Engineer: We have a 94-residue minibinder for an anti-anti-sigma regulatory factor from Cyanobium gracile. How does the starting design sit?

Target: MIHPSGILDEVSGRALLGEVCQALSAGEERVVIACEGITFMDSNGFSALVRCLKKVREAGHRLSLQSPGPQMKMVLEMTGTDKIFEVV

Starting binder: SEESKEKFKELMERLKELAGELDELIKELEDKEAEELVKEFKEKAKDPKNIEKAKKFFQKIFVKLVLKYPDNKELFNIFFSIVQVFIKMQQLQQ

This is the structural model for those sequences.
Amino acid sequence: MIHPSGILDEVSGRALLGEVCQALSAGEERVVIACEGITFMDSNGFSALVRCLKKVREAGHRLSLQSPGPQMKMVLEMTGTDKIFEVV
Amino acid sequence: SEESKEKFKELMERLKELAGELDELIKELEDKEAEELVKEFKEKAKDPKNIEKAKKFFQKIFVKLVLKYPDNKELFNIFFSIVQVFIKMQQLQQ
């Protein structure tokens, strides 16, 4: 389980993608991102999250977003991506 | 209230501007299917009565394109600006 915290932006998004890739290399078939610590997500952070999804799907695995905060939920709803991200 | 109506009108104008920016970018990408969806989005964004339809078209465009062009920063910036407009509109409506 991966625990990003604070603002999900270009820098922290790049780090998140690296952690996801490491989890996939370790053979994890379900990658879980614990989102409760994310206080805000900007456009670069969202781009990184989409790249995480693509990476996990290319490996034939599943990505779950656990406990997204209010701002993140609102972005997911408004974009319609709540239909492509599994939220737990 | 009259203040809320004026703010909503400003958001509609901003939405039309952003729809134009999206249209220009999509034409540069030469994605014909996306061009058709953006055309519908622009049309619905002209009239406040169609804002829910505009949101539906925007969601179709967003989902289709973010997976296809995940590295296009300009695309994500335009999309996020549109998302902020929709969020502000929702906050005004209740």

Analyst: It lays helices 3 and 4 and their connecting loop against the target. Binder F62, F76 and F80 gather around target F46, while V83, F86 and I87 meet target M78. Binder D71 and K73 form salt bridges with target R51 and E10. All structures and binding effects here are computed, so however plausible, they remain unmeasured.

Engineer: What does the first step, E6K/L67F/F86M, do?

Analyst: It is expected to enhance affinity, and becomes the parent sequence. On helix 3, L67 touched target K54 and I84; F67 lies against V50, L53 and I84, a greasy patch that plausibly suits a broad ring. M86 keeps the contact with target M78, and K6 is off the interface. The three mutations share the credit.

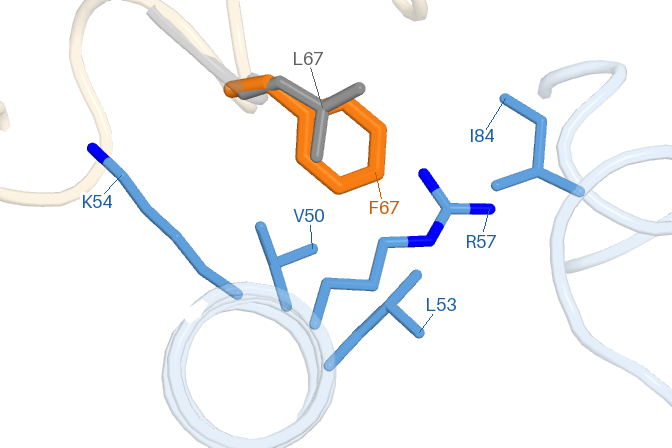
L67F near target V50, L53, K54, R57 and I84, with the old side chain gray, the new one orange and target residues blue. Throughout, dashed lines are the polar contacts of just the one model drawn; the text goes by what most predictions agree on, which may be fewer bonds.

Engineer: And F80K by itself?

Analyst: That is predicted to destabilize the complex severely. From helix 4, F80 covered target M41, D42, S43, F46 and V75, whereas lysine reaches only S43. A flexible, charged chain is probably a poor filler for this partly hydrophobic site.

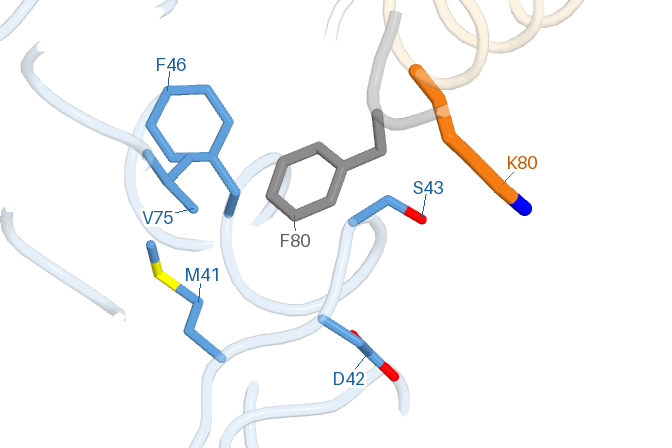
F80K with target M41, D42, S43, F46 and V75.

Engineer: What about S4N/L37I/D71E?

Analyst: Predicted affinity hardly moves, so the parent sequence stays. Binder positions 4 and 37 lie away from the target. In the loop, E71 still touches target R51 but loses the salt bridge D71 made, suggesting that this pairing contributes little.

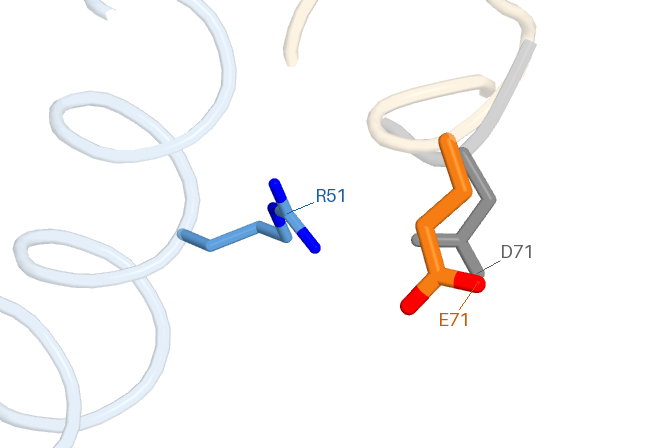
D71E beside target R51.

Engineer: Staying in the loop, how does P70S fare?

Analyst: This mutation is expected to help, and it is carried forward. Serine keeps proline's backbone hydrogen bond to target S47, and the gains appear elsewhere: binder F58 meets target T79, F67 meets K54, and F76 meets V50. Removing the rigid ring may let both helices settle more closely.

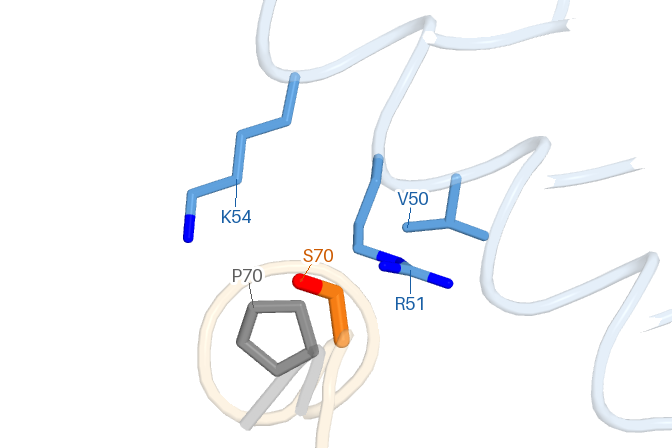
P70S near target V50, R51 and K54.

Engineer: Then F67D/S70L/Q91S?

Analyst: Together they are expected to hurt. F67 lay across target V50, L53, K54 and I84, but aspartate only grazes V50 and K54, and its charge seems ill suited there. L70 touches target V50 and R51, shifting its backbone hydrogen bond from S47 to R51. Binder 91 loses a faint contact with target M74.

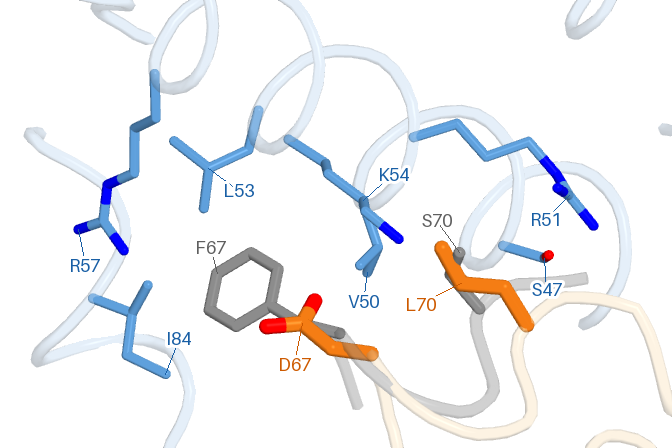
F67D and S70L with target S47, V50, R51, L53, K54, R57 and I84.

Engineer: Does V63I change anything?

Analyst: The predicted effect is negligible, and valine stays. This helix 3 position trades target G80 for T81 while keeping I84, so either branched hydrophobic residue appears adequate.

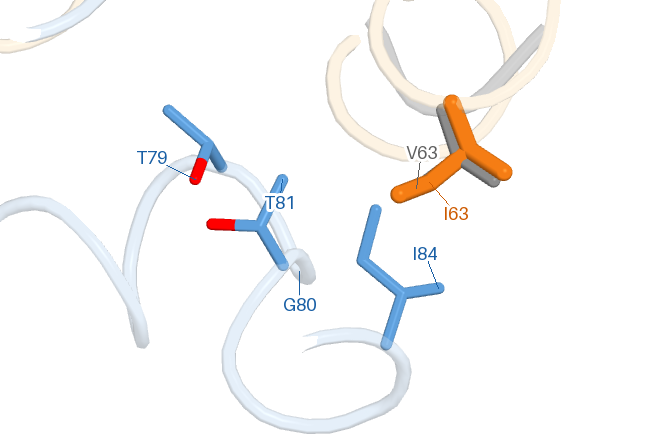
V63I with target T79, G80, T81 and I84.

Engineer: How about K55F/N77S/V83Y?

Analyst: Affinity is expected to stay about level, and none is kept. F55 retains target M78 but gives up the salt bridge to E77, and S77 loses the hydrogen bond to target S43. Y83 leaves target V75, stays on M78 and hydrogen bonds to the backbone of T79. Gains and losses may cancel.

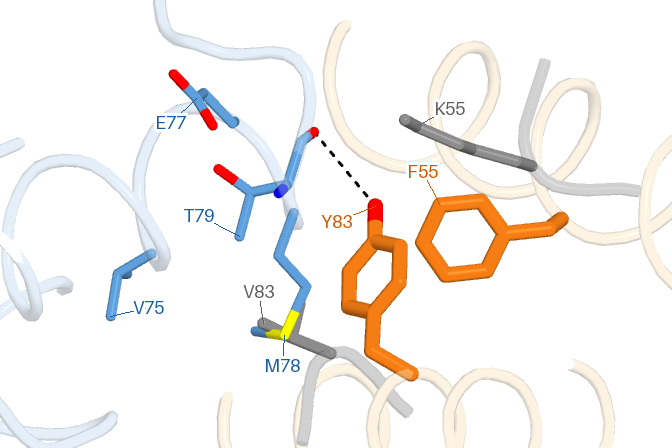
V83Y and K55F with target V75, E77, M78 and T79.

Engineer: What happens with L25V/K27G/V66M?

Analyst: The set is predicted to stabilize the complex and gives the new parent sequence. V66 touched target V50, and the longer, pliable methionine also reaches T81. Neighbouring F67 exchanges target I84 for R57. That extra reach is a plausible cause, though the helix 1 mutations, both away from the target, could act through the fold.

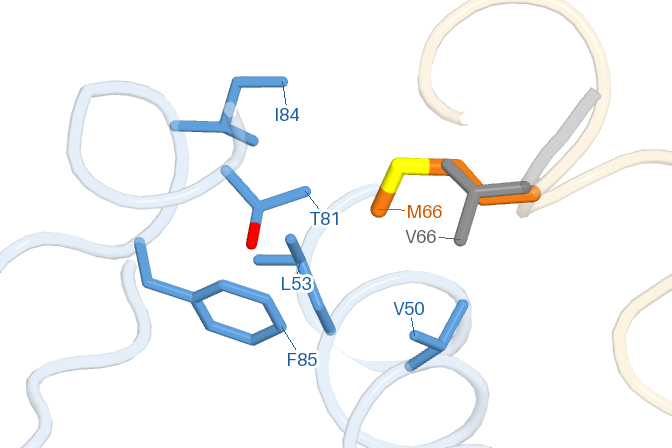
V66M with target V50, L53, T81, I84 and F85.

Engineer: And M66V/K73R/Q91I?

Analyst: That is expected to reduce affinity sharply. Valine loses target T81 again, and binder F76 slips off target F46. R73 preserves the salt bridge with target E10, while I91 loses a light touch on M74. This fits a preference for methionine at 66, without isolating it.

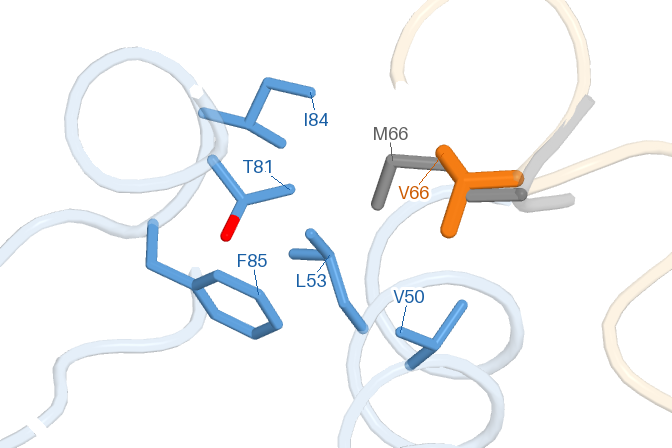
M66V with target V50, L53, T81, I84 and F85.

Engineer: What comes of F62L/F67I/F76H?

Analyst: This step is expected to hurt badly. L62 keeps target T79 but loses F46 and T81. I67 holds only target K54, dropping V50, L53 and R57. H76 hydrogen bonds to target S47 but leaves F46 and V50. Smaller or more polar side chains apparently leave the hydrophobic face uncovered.

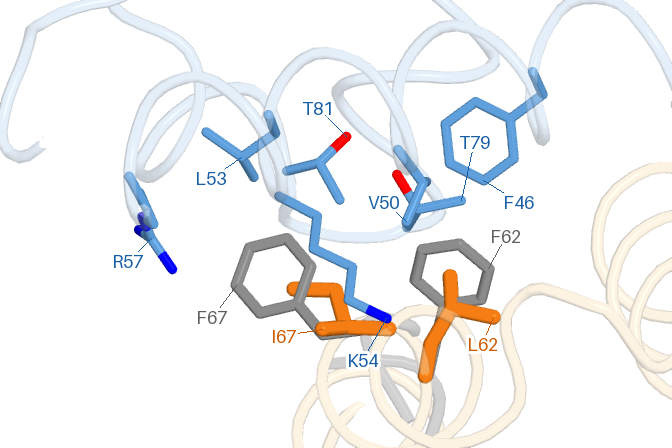
F67I and F62L with target F46, V50, L53, K54, R57, T79 and T81.

Engineer: Next, E36K/V63P/V83T?

Analyst: The complex is predicted to be strongly destabilized, and the contacts explain little of it. P63 still touches target I84, T83 adds T79 to V75 and M78, and K36 is remote. Proline lacks the amide hydrogen a helix needs, so it may distort helix 3, where F67 loses target V50.

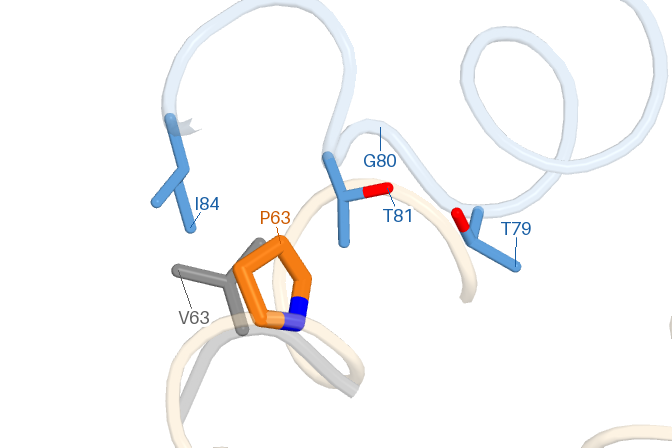
V63P with target T79, G80, T81 and I84.

Engineer: What about S70W/F80K/Q91I?

Analyst: These mutations are expected to reduce affinity. K80 abandons target D42, F46 and V75, lying along S43, N44 and S47 and hydrogen bonding to N44. W70 swaps the bond to target S47 for contact with V50 and K54, and I91 finds target F40. These contacts may partly offset the missing ring, since the predicted penalty is milder than for F80K alone.

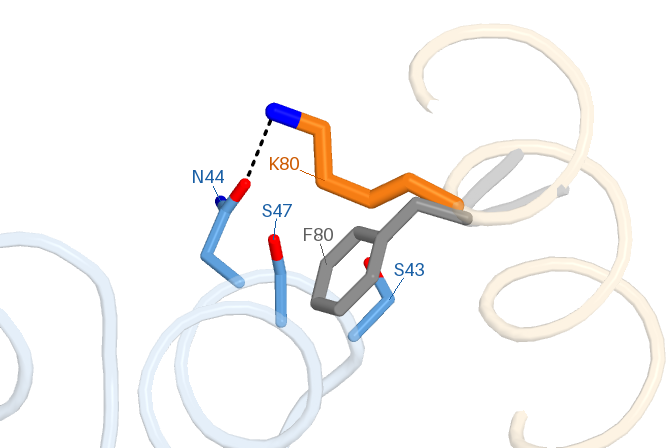
F80K with target S43, N44 and S47, the old binder laid onto the new pose.

Engineer: And F58M/V63W/K73P?

Analyst: The step is predicted to destabilize the complex. Binder 58 moves from target T79 to M78. Bulky W63 keeps target I84, adds G80 and hydrogen bonds to the backbone of T79, while binder Q59 loses its hold on target E77 and G80. P73 forfeits the salt bridge to target E10 and might disturb helix 4.

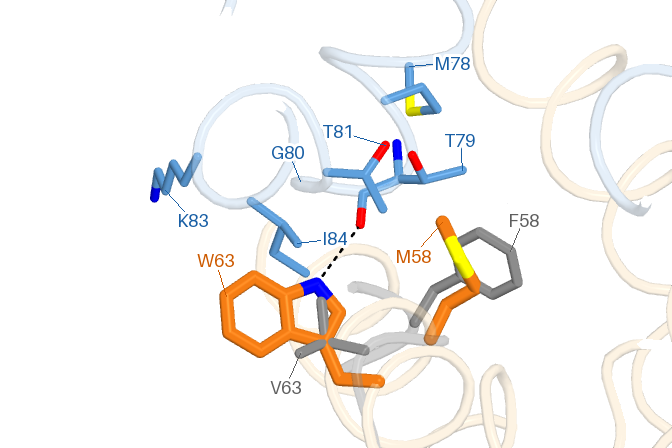
V63W and F58M with target M78, T79, G80, T81, K83 and I84.

Engineer: What does K73L do alone?

Analyst: It is expected to make little difference, and lysine stays. Leucine loses the salt bridge to target E10 and merely brushes N44 and S47. The bridge therefore looks dispensable, and its loss is unlikely to explain the previous step.

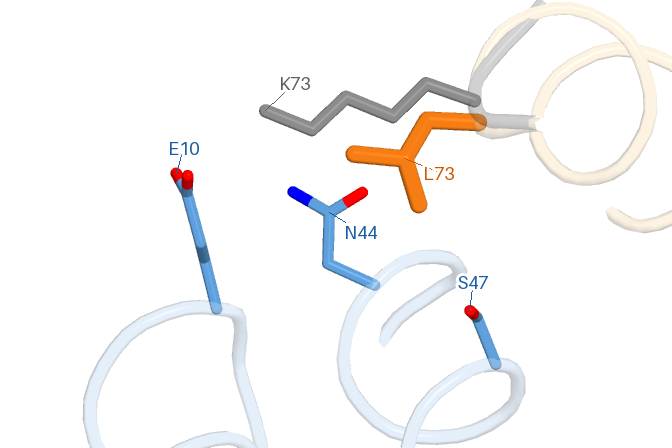
K73L with target E10, N44 and S47.

Engineer: How does K55L/F62Y/I87M come out?

Analyst: It is expected to reduce affinity greatly. L55 loses target E77 and M78, and M87 keeps M78 but leaves M74. Y62 retains target F46 and T79 but loses T81, while binder F67 comes off target V50 and R57. The added hydroxyl may fit poorly, but any of the three could contribute.

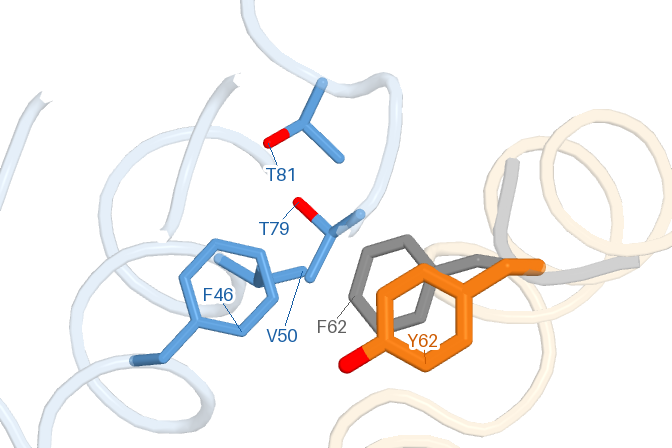
F62Y with target F46, V50, T79 and T81.

Engineer: And F76Q/F80E/V83I on helix 4?

Analyst: A large loss of complex stability is predicted. Both phenylalanines touched target F46; now Q76 only skims S43, N44 and S47, and E80 keeps just S43. I83 shifts from target V75 and M78 to T79. As with lysine at 80, polar replacements seem unable to cover this surface.

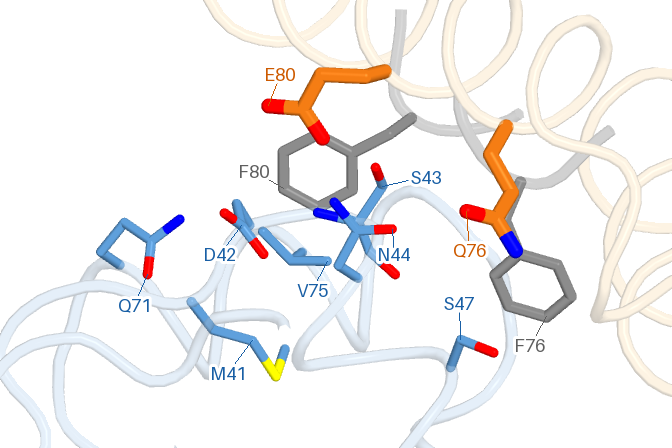
F80E and F76Q with target M41, D42, S43, N44, S47, Q71 and V75.

Engineer: What of E33K/S70A/V83T?

Analyst: It is expected neither to help nor to hurt appreciably, and is not kept. K33 is off the interface. A70 keeps serine's contacts with target S47 and R51, so the hydroxyl seems unnecessary. T83 again adds target T79 to V75 and M78. Its tolerance here points toward V63P as the earlier problem, although E36K is not excluded.

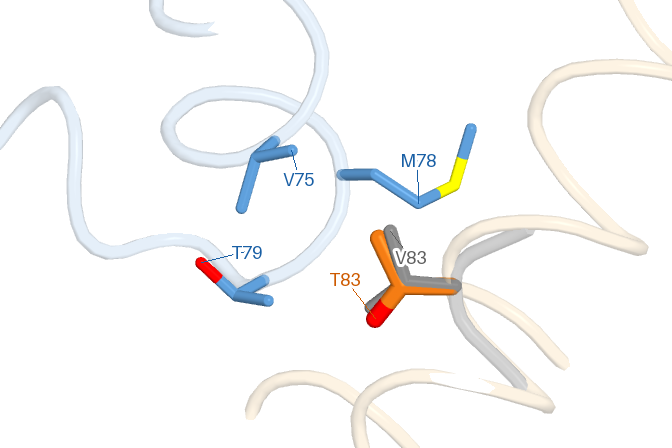
V83T with target V75, M78 and T79.

Engineer: Does K88Q matter?

Analyst: Predicted affinity is essentially unchanged, and the parent sequence stands. Neither residue at this helix 4 position makes lasting contact with the target.

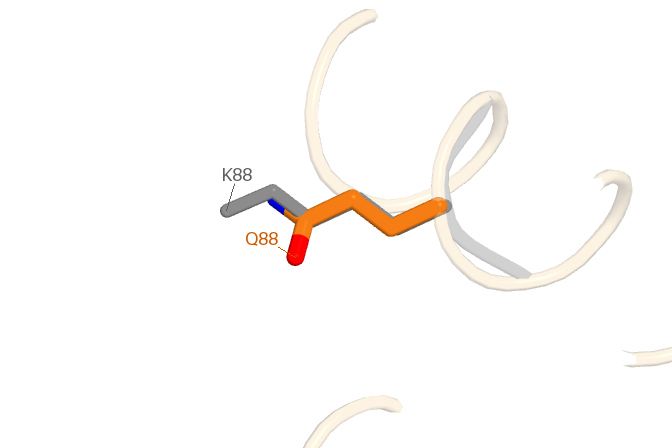
K88Q, with no target residue close enough to draw.

Engineer: And F62H/F76L/M86A?

Analyst: That combination is expected to hurt. H62 keeps target F46 and T79 and hydrogen bonds to the T79 backbone, but loses T81. L76 touches target S43 and S47, leaving F46 and V50, while A86 still meets M78. Again, a new hydrogen bond does not seem to repay lost hydrophobic coverage.

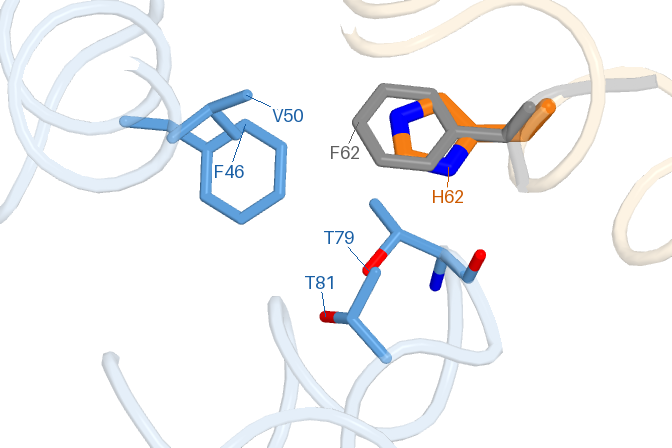
F62H with target F46, V50, T79 and T81.

Engineer: Which design is best overall?

Analyst: The one combining E6K/L67F/F86M, P70S and L25V/K27G/V66M. It is expected to have much higher affinity than the start, and its interface is modelled with confidence.

Final binder: SEESKKKFKELMERLKELAGELDEVIGELEDKEAEELVKEFKEKAKDPKNIEKAKKFFQKIFVKLMFKYSDNKELFNIFFSIVQVMIKMQQLQQ

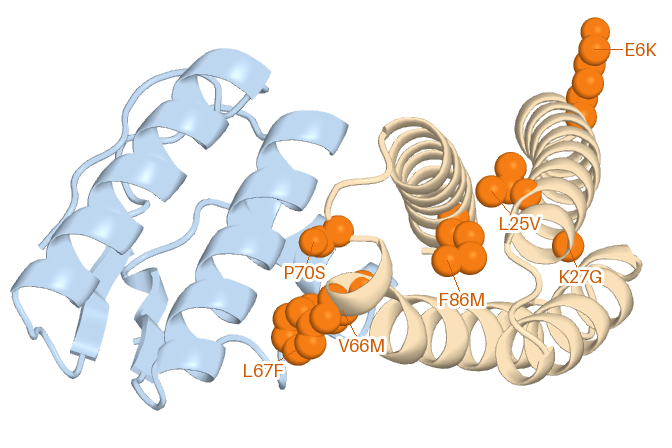
The final complex, with the target pale blue, the binder pale orange and side chains that differ from the start as orange spheres.

Engineer: So what does this target want from a binder?

Analyst: The predictions favor broad hydrophobic coverage. That means phenylalanines at binder 62, 76 and 80 around target F46, another at 67 across V50, L53, K54 and R57, and methionine at 66 reaching V50 and T81. Of these, only F80 is tested alone. They also favor a small residue, serine or alanine, at loop position 70, and valine or isoleucine at 63. Binder V83, M86 and I87 line target M78, with room for variation at 83.

The salt bridges to target E10 and R51 appear optional. The things to avoid are charged residues at binder 67 or 80, smaller or more polar substitutes for the central phenylalanines, and probably proline within the binding helices.